The site on elongation factor P from Streptococcus pyogenes serotype M5 posed a problem of mixed chemistry. Its strands presented tyrosine, methionine and leucine side chains among polar amides, while neighboring loops carried acidic groups and threonines. A binder had to cover the nonpolar surface without leaving those polar groups buried and unpaired.

Target sequence: MIEASKLKAGMTFEAEGKLIRVLEASHHKPGKGNTIMRMKLRDVRTGSTFDTTYRPDEKFEQAIIETVPAQYLYKMDDTAYFMNTDTYDQYEIPVANVEQELLYILENSDVKIQFYGSEVIGVTVPTTVELTVAETQPSIKGATVTGSGKPATLETGLVVNVPDFIEAGQKLIINTAEGTYVSRA

Starting minibinder, 88 residues: SLREFYIQVVFLAVRVLRLADASKDPALKREAKRVGHEMIREAAELMKEAKRAEAHSPGEARRVRRMVRRKLERIWRRLERMERRLLA

Here is the predicted structure of the unmutated complex.
Amino acid sequence: MIEASKLKAGMTFEAEGKLIRVLEASHHKPGKGNTIMRMKLRDVRTGSTFDTTYRPDEKFEQAIIETVPAQYLYKMDDTAYFMNTDTYDQYEIPVANVEQELLYILENSDVKIQFYGSEVIGVTVPTTVELTVAETQPSIKGATVTGSGKPATLETGLVVNVPDFIEAGQKLIINTAEGTYVSRA
Amino acid sequence: SLREFYIQVVFLAVRVLRLADASKDPALKREAKRVGHEMIREAAELMKEAKRAEAHSPGEARRVRRMVRRKLERIWRRLERMERRLLA
Repeated sequence: MIEASKLKAGMTFEAEGKLIRVLEASHHKPGKGNTIMRMKLRDVRTGSTFDTTYRPDEKFEQAIIETVPAQYLYKMDDTAYFMNTDTYDQYEIPVANVEQELLYILENSDVKIQFYGSEVIGVTVPTTVELTVAETQPSIKGATVTGSGKPATLETGLVVNVPDFIEAGQKLIINTAEGTYVSRA
Repeated sequence: SLREFYIQVVFLAVRVLRLADASKDPALKREAKRVGHEMIREAAELMKEAKRAEAHSPGEARRVRRMVRRKLERIWRRLERMERRLLA
């Protein structure tokens, strides 16, 4: 148990069945009154950010999040398989829980996996990745261009908007946080 | 290195699983899936054994790593045979 007065940015705690990360914490002493804790918080599972206040002596269960280095092995049926690159432990994660992440990685790609106890709460892909275009409209000289580009389906199934000069078979650099085309590789 | 070879073994096992998924022979498909999954699990246990041996004498660690390498080589050959059957 940890008191609200001891919470600092980067700490995680459990409250009301939610896993909460502290973004900012400060003491506030209104004129003639007891100190309160002003918090900017994030619900770790949903990503939602919110502000609240706590009494300094309010107690919470501190949550320890473990991050492990891992490698994506393969998926089969409804399960994705990963391996801890330090220990060689294997992790089975439902595909439904990592569908977005799998759009950015190929087999043997490095990832980080975040755990709360035995629960996987996140899989972090590299900030940029190289992926090959599987399908897009051919580049045609003299074709009318709207100036908005065109969709391209990459080898993982990810669809990104790309400039008109991009052709199937080309390798692209993708920003994984935004899901956007950066450049040719 | 032993780690680099282990990764290649896993890669081959995954290829076998993908070929199995595409197979039209139900018995071969089941066998190949079983072999692929078993070999991945066995290879991981071997690497854990090699990792544990690092806490022992340098001679014991080297002996265990050589034994693990030989067992990974047997797994590799079994996966190659399965791959050839799936491609036949």

All structures and effects on binding were computed, and none was tested experimentally. Two binder helices faced the site. Each design introduced one or two replacements into the incumbent, the best binder so far, and was compared with it.

## Design 1

The p.Lys48Ala replacement removed a helix 2 lysine that lay against target Tyr88 and Asp89 and formed a salt bridge with the latter. Predicted affinity for the target was reduced, and the starting binder remained the incumbent. The variant could not be placed reliably, but alanine presumably lacked both the charge and the reach that this acidic patch favored.

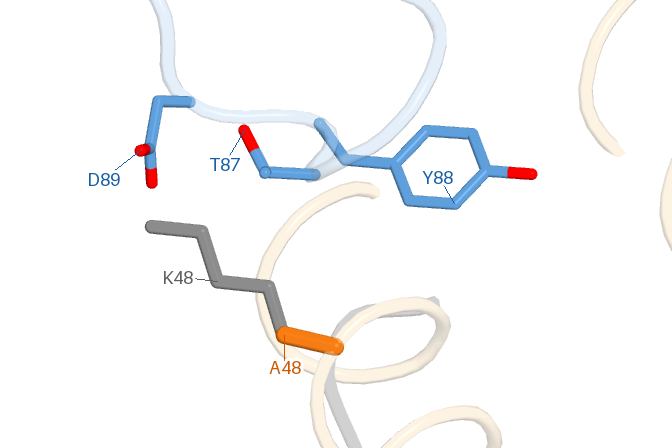
The p.Lys48Ala site with target Thr87, Tyr88 and Asp89; close-ups show the old side chain in gray, the new in orange and target residues in blue. These views use one predicted model apiece and draw its polar contacts as dashes; the text goes by what most predictions agree on, which may be fewer bonds.

## Design 2

In helix 1, p.Phe11Arg and p.Leu17Ala altered residues that touched target Asn108 and the Tyr74/Met76 pair, respectively. Put simply, the binder was predicted to stick about as before, and neither replacement was kept. Arg11 still met target Asn108, whereas Ala17 had no consistent partner. The leucine's packing seemed dispensable, unless the arginine offset its loss.

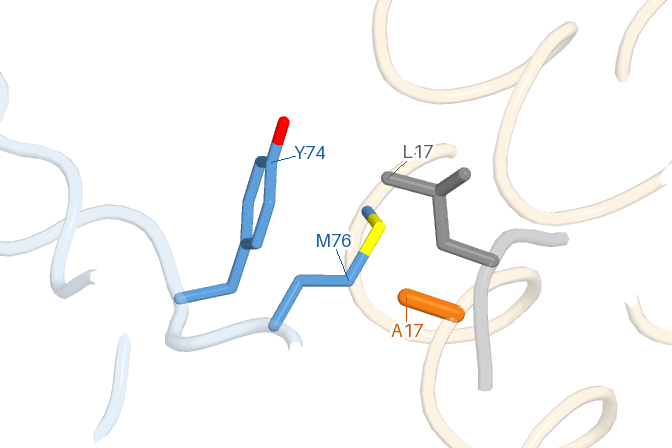
The p.Leu17Ala site with target Tyr74 and Met76.

## Design 3

This design combined p.Arg3Glu and p.Leu17Lys. In helix 1, Arg3 had contacted target Thr85 and hydrogen-bonded to its backbone, while Leu17 had covered target Tyr74 and Met76. The pair reduced modeled affinity and was discarded. Glu3 only grazed target Tyr88, Lys17 retained the leucine's partners, and binder His37 stopped packing against target Tyr74. An acid near an acidic loop, or a charge on nonpolar surface, could have been responsible.

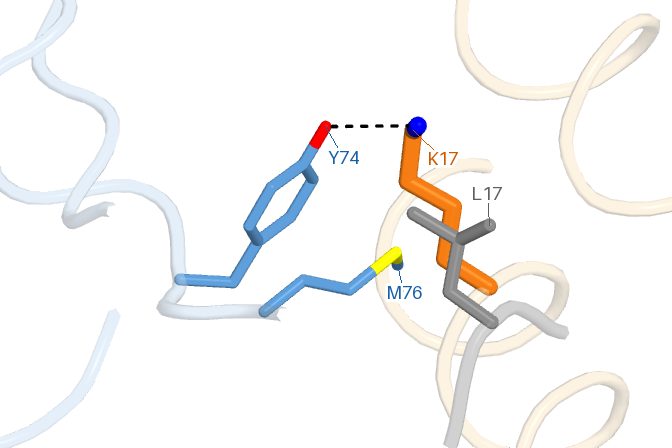
The p.Leu17Lys site with target Tyr74 and Met76.

## Design 4

Here p.Arg3Tyr changed the arginine bonded to the target Thr85 backbone, and p.Met47Trp changed a helix 2 methionine resting on target Tyr88. As a result, computed affinity was lost, and the incumbent stood. The binder sat differently, with Tyr3 hydrogen-bonded to the target Lys75 backbone and Trp47 against target Glu107. The original arrangement may not have accommodated one or both rings.

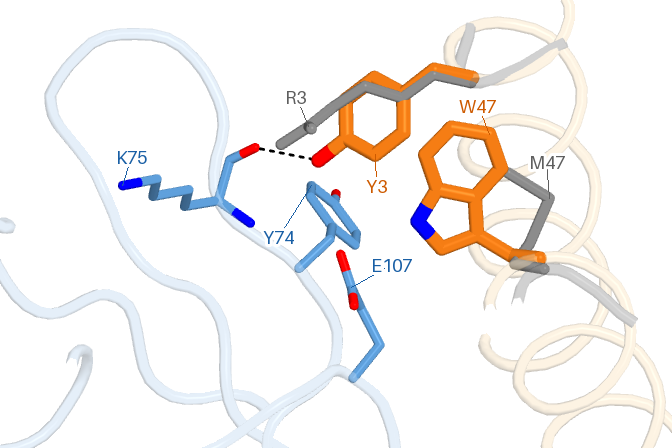
The p.Arg3Tyr and p.Met47Trp sites with target Tyr74, Lys75 and Glu107, the old binder superimposed on the new pose.

## Design 5

Both p.Val14Tyr and p.Arg18Tyr lay in helix 1, where Val14 had touched target Tyr74 and Arg18 had formed a salt bridge with target Glu107. Taken together, they appeared to disfavor predicted binding strongly and were dropped. No dependable arrangement of the complex emerged. Crowding by two large rings a helical turn apart was plausible, but no contacts could confirm it.

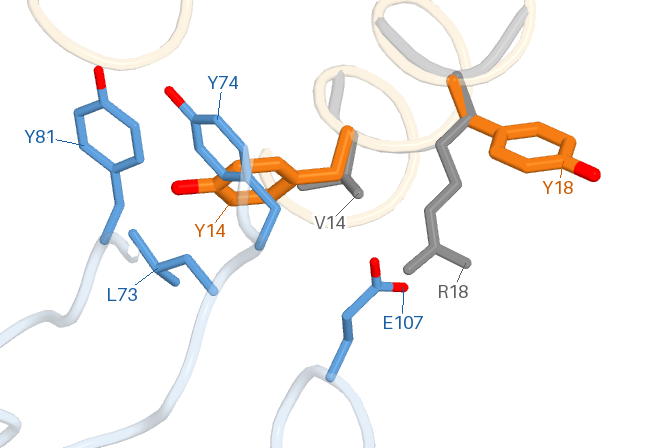
The p.Val14Tyr and p.Arg18Tyr variant superimposed on the earlier pose, with target Leu73, Tyr74, Tyr81 and Glu107.

## Design 6

The p.Tyr6Glu replacement removed a helix 1 ring lying against target Met83 and Tyr88, and p.Arg18Ile removed the salt bridge to target Glu107. With both, affinity was expected to stay roughly put, so the incumbent remained. Glu6 still touched target Tyr88, Ile18 leaned on target Glu107, and binder Val14 shifted from target Tyr74 to Glu107. Neither the ring nor the ion pair seemed essential.

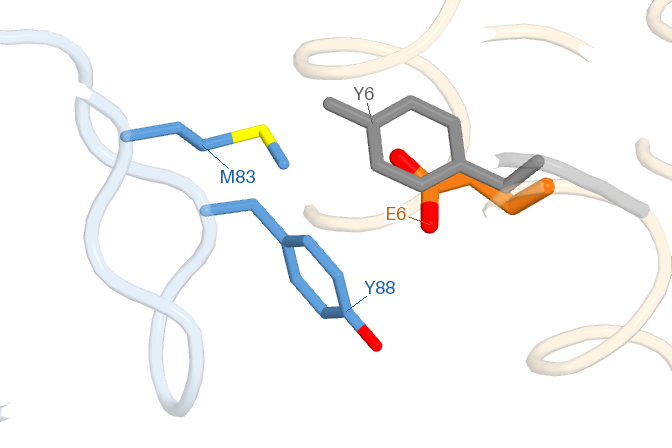
The p.Tyr6Glu site with target Met83 and Tyr88.

## Design 7

The partner of target Glu107 was changed by p.Arg18His, while p.Ala44Ser altered a helix 2 alanine that only skimmed target Tyr88 and Gln90. Predicted affinity for the target was improved, and this design became the incumbent. His18 hydrogen-bonded to target Glu107 and Ser44 to target Gln90, each also packing against its partner. Compact polar groups probably suited these spots, although their contributions could not be separated.

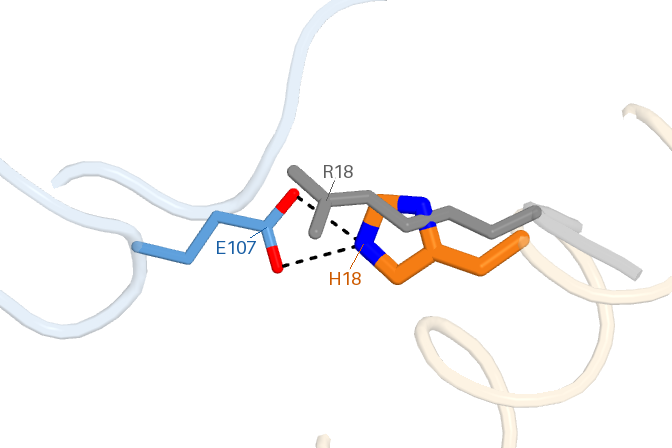
The p.Arg18His site with target Glu107.

## Design 8

In helix 2, p.His37Gln replaced a histidine that hydrogen-bonded to target Tyr74 and nestled against target Tyr74, Met76 and Tyr81. Put simply, it made the modeled binder stick more tightly, and it was carried forward. Gln37 hydrogen-bonded to both tyrosines while still touching the methionine. Its flexible amide probably paired with the two hydroxyls more readily than the rigid imidazole had.

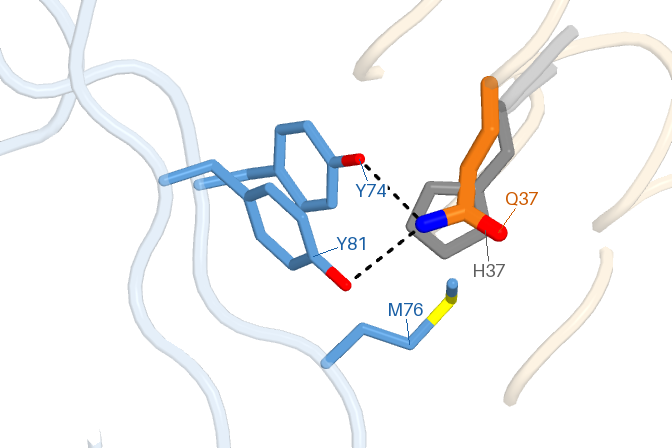
The p.His37Gln site with target Tyr74, Met76 and Tyr81.

## Design 9

The p.Gln37Ile and p.Met47Ile replacements affected the amide linking target Tyr74 and Tyr81 and the methionine on target Tyr88. They greatly reduced computed affinity and were rejected. Ile37 touched only target Met76, and Ile47 still met target Tyr88. Target Tyr74 lost binder Ile40 but gained contact with binder His18 and a bond to the binder Leu17 backbone. Losing the amide's hydrogen bonds was a likely cost, though branching at position 47 may have contributed.

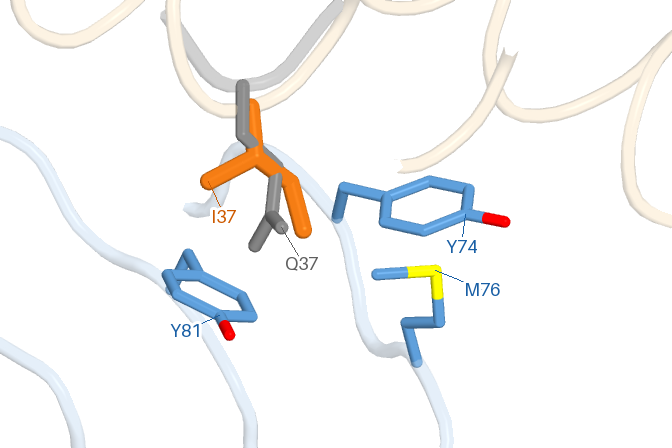
The p.Gln37Ile site with target Tyr74, Met76 and Tyr81.

## Design 10

Two residues touching target Tyr74 were enlarged by p.Val14Leu and p.Ile40Phe; Ile40, in helix 2, also bonded through its backbone to target Gln90. As a result, much predicted affinity was lost, and neither was retained. Both kept those contacts, with Leu14 also reaching target Glu107 and Phe40 target Leu73. However, the hydrogen bond from binder Ser44 moved from target Gln90 to the Tyr88 backbone, and binder Lys51 lost its bond to the target Asp86 backbone. Extra bulk may have displaced helix 2.

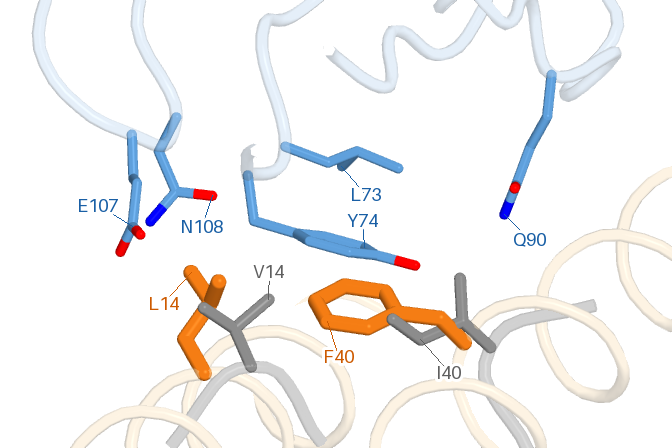
The p.Ile40Phe and p.Val14Leu sites with target Leu73, Tyr74, Gln90, Glu107 and Asn108.

## Design 11

Charges were introduced by p.Tyr6Arg, at the ring contacting target Met83 and Tyr88, and p.Ser44Asp, at the hydroxyl bonded to target Gln90. Taken together, they appeared to disfavor modeled binding severely, leaving the incumbent in place. The variant's position was too uncertain to assign contacts. Repulsion between binder Asp44 and target Asp89 was conceivable, as was a poor fit of the arginine.

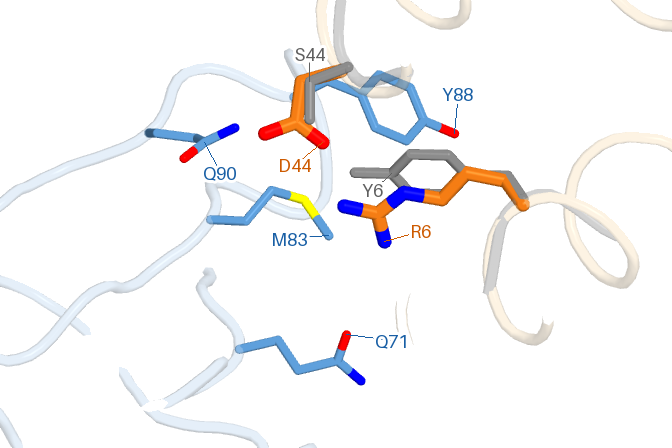
The p.Tyr6Arg and p.Ser44Asp variant superimposed on the earlier pose, with target Gln71, Met83, Tyr88 and Gln90.

## Design 12

In helix 2, p.Arg41Gln changed a residue that brushed target Gln90, and p.Met47Phe changed the methionine against target Tyr88. With both, affinity was expected to decrease sharply, and the design was set aside. The new residues kept those contacts, but hydrogen bonds from binder Arg3 to the target Thr85 backbone and binder Ser44 to target Gln90 disappeared. The rigid ring may have disturbed the binder's seating, although its effect was not isolated.

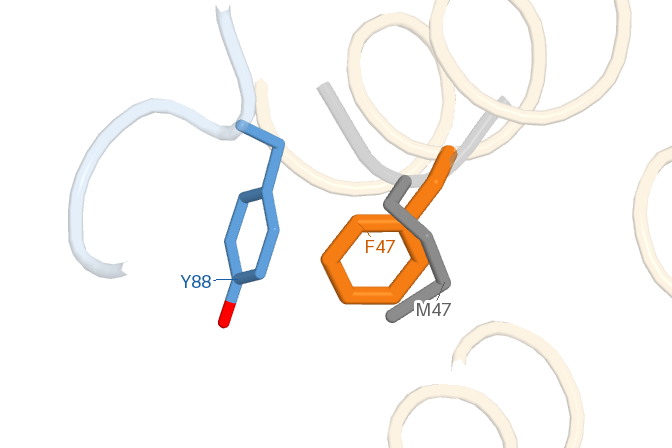
The p.Met47Phe site with target Tyr88.

## Design 13

The p.Tyr6Phe replacement deleted the hydroxyl from the ring adjoining target Met83 and Tyr88. Predicted affinity for the target was essentially unchanged, and the tyrosine stayed. Phe6 touched the same two residues, suggesting that the hydroxyl contributed little.

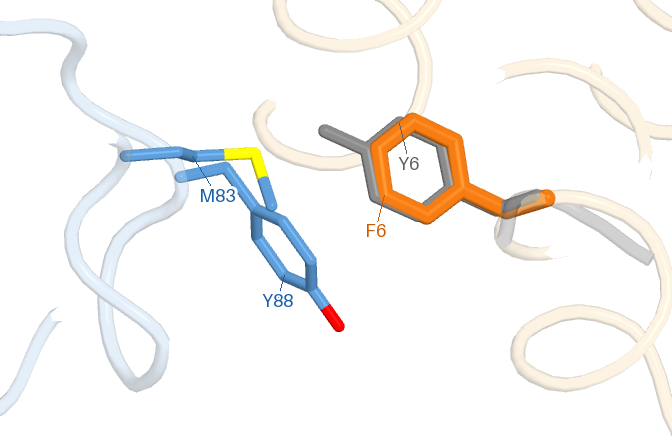
The p.Tyr6Phe site with target Met83 and Tyr88.

## Design 14

This design paired p.Tyr6Met, at the contact with target Met83 and Tyr88, with p.Arg41Tyr, at the marginal contact with target Gln90. Put simply, the binder was computed to stick much as before, and the incumbent held. Met6 touched only target Met83, and Tyr41 remained peripheral. Target Tyr74 exchanged packing by binder Val14, which moved to target Glu107, for packing by binder Gln37. Binder Lys33 lost a salt bridge to target Asp77. These shifts were apparently minor or offsetting.

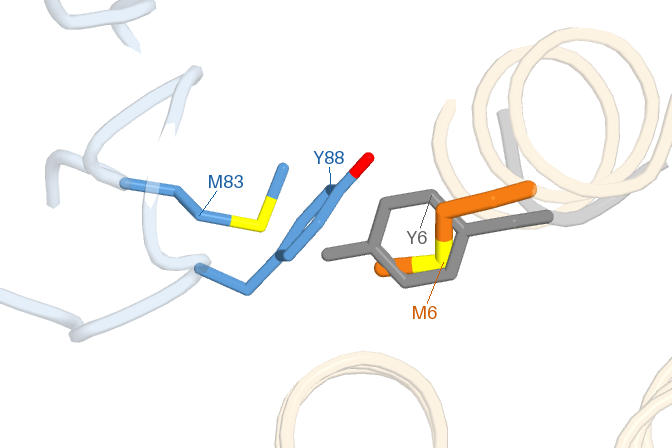
The p.Tyr6Met site with target Met83 and Tyr88.

## Design 15

In helix 1, p.Ile7Trp replaced a residue with no persistent target contact, and p.Phe11Arg replaced the ring against target Asn108. The pair enhanced predicted affinity, and both entered the incumbent. Trp7 spread across target Gln71, Met83 and Thr85, whereas Arg11 scarcely reached target Asn108. Binder Ser44 gave up its bond to target Gln90 and took over from binder Tyr6 against target Met83, while binder Ile40 left target Tyr74. The indole's added coverage was a plausible explanation, although neither replacement was tested alone.

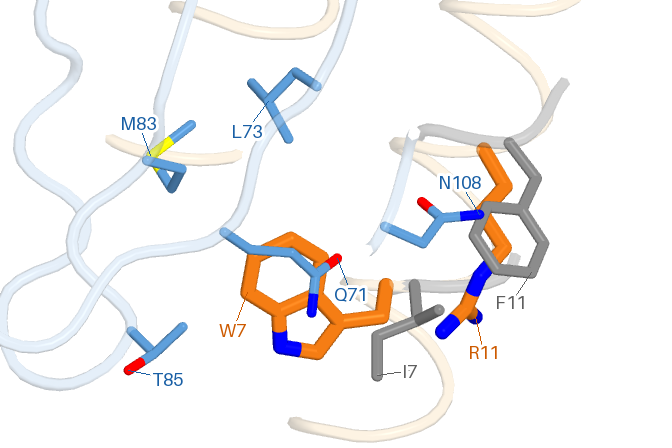
The p.Ile7Trp and p.Phe11Arg sites with target Gln71, Leu73, Met83, Thr85 and Asn108.

## Design 16

The p.Arg3Asn and p.Lys33Ala replacements removed two positive charges. Arg3 had hydrogen-bonded to target Tyr88 and the Thr85 backbone; Lys33, in helix 2, had lain on target Met76 and paired with target Asp77. As a result, modeled affinity was neither clearly gained nor lost, and neither was adopted. Asn3 kept the tyrosine bond, Ala33 kept the methionine contact, and binder Trp7 additionally reached target Leu73. Both charges seemed expendable.

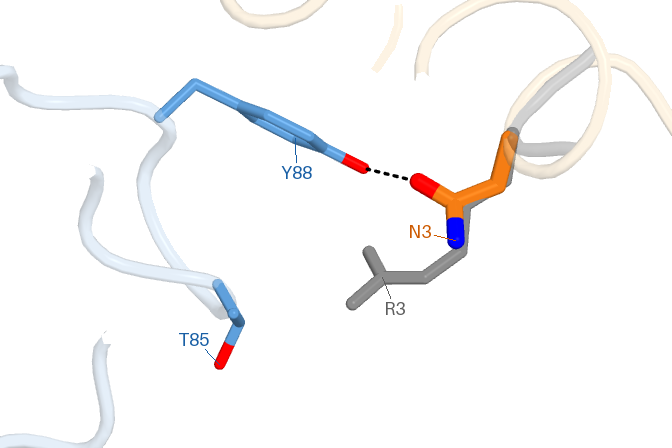
The p.Arg3Asn site with target Thr85 and Tyr88.

## Design 17

Here p.Trp7Thr removed the indole covering target Gln71, Met83 and Thr85, and p.Lys33Tyr removed the lysine engaging target Met76 and Asp77. Taken together, they appeared to disfavor predicted binding and were not kept. Thr7 made no lasting contact, and Tyr33 retained only the methionine. Binder Tyr6, Ile40 and Ser44 regained the contacts they had lost in Design 15. Since losing the salt bridge had been tolerated before, the missing indole was the likelier cause.

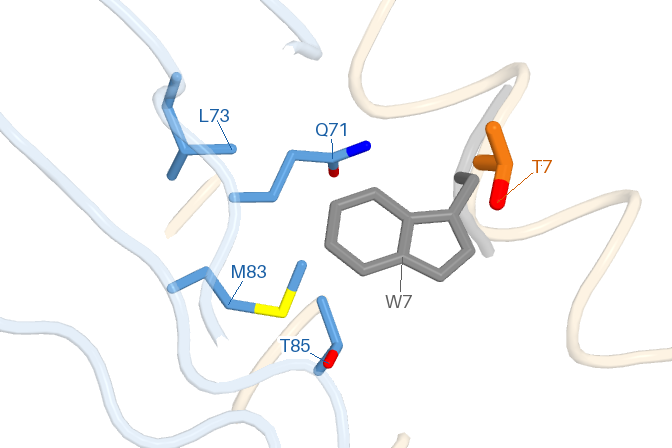
The p.Trp7Thr site with target Gln71, Leu73, Met83 and Thr85.

## Design 18

The p.Arg3Lys replacement preserved the charge of the residue hydrogen-bonded to target Tyr88 and the Thr85 backbone. With it, affinity was expected to stay about level, and the arginine was retained. Lys3 made only glancing contact with both residues, implying that these hydrogen bonds offered little net benefit.

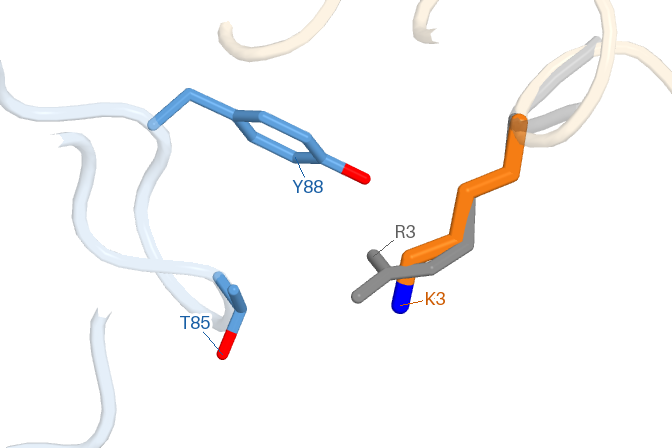
The p.Arg3Lys site with target Thr85 and Tyr88.

## Overall result and preferences of the site

Design 15 was the best overall, carrying p.Ile7Trp, p.Phe11Arg, p.Arg18His, p.His37Gln and p.Ala44Ser. Its predicted binding was far better than that of the starting binder, and its interface was modeled with confidence.

Its sequence: SLREFYWQVVRLAVRVLHLADASKDPALKREAKRVGQEMIREASELMKEAKRAEAHSPGEARRVRRMVRRKLERIWRRLERMERRLLA

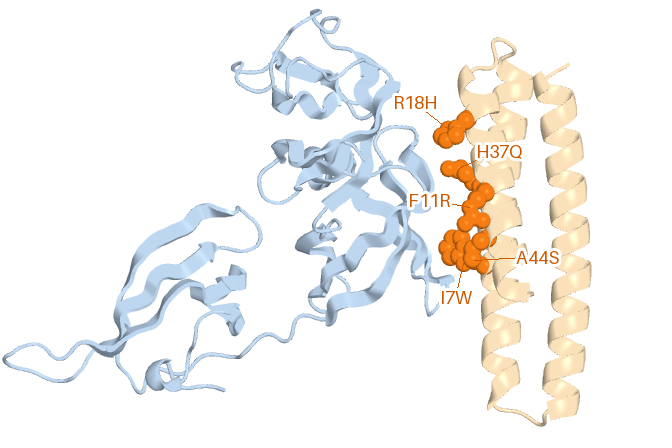
The whole final complex, with the target pale blue, the binder pale orange and side chains that differ from the start as orange spheres.

The clearest preferences came from single replacements. The predictions favored a flexible amide at binder position 37, beside target Tyr74 and Tyr81 (only the Tyr74 bond persisted in the best design), and a long, positive side chain at 48, against target Tyr88 and Asp89. Paired replacements supported a broad aromatic at 7, over target Gln71, Met83 and Thr85, a hydrogen-bonding histidine at 18, facing target Glu107, and a small, neutral residue at 44, near target Met83 and Gln90.

The predictions also favored keeping binder Val14 and Ile40 near target Tyr74 and the unbranched Met47 on target Tyr88, although these were only ever changed alongside another residue. Binder positions 3, 6, 11, 17, 33 and 41 each tolerated some variation. The features to avoid, on the same paired evidence, were extra bulk at 14 and 40, rings or branching at 47, a nonpolar residue at 37, lysine at 17, and acids at 3 or 44 facing this already acidic surface.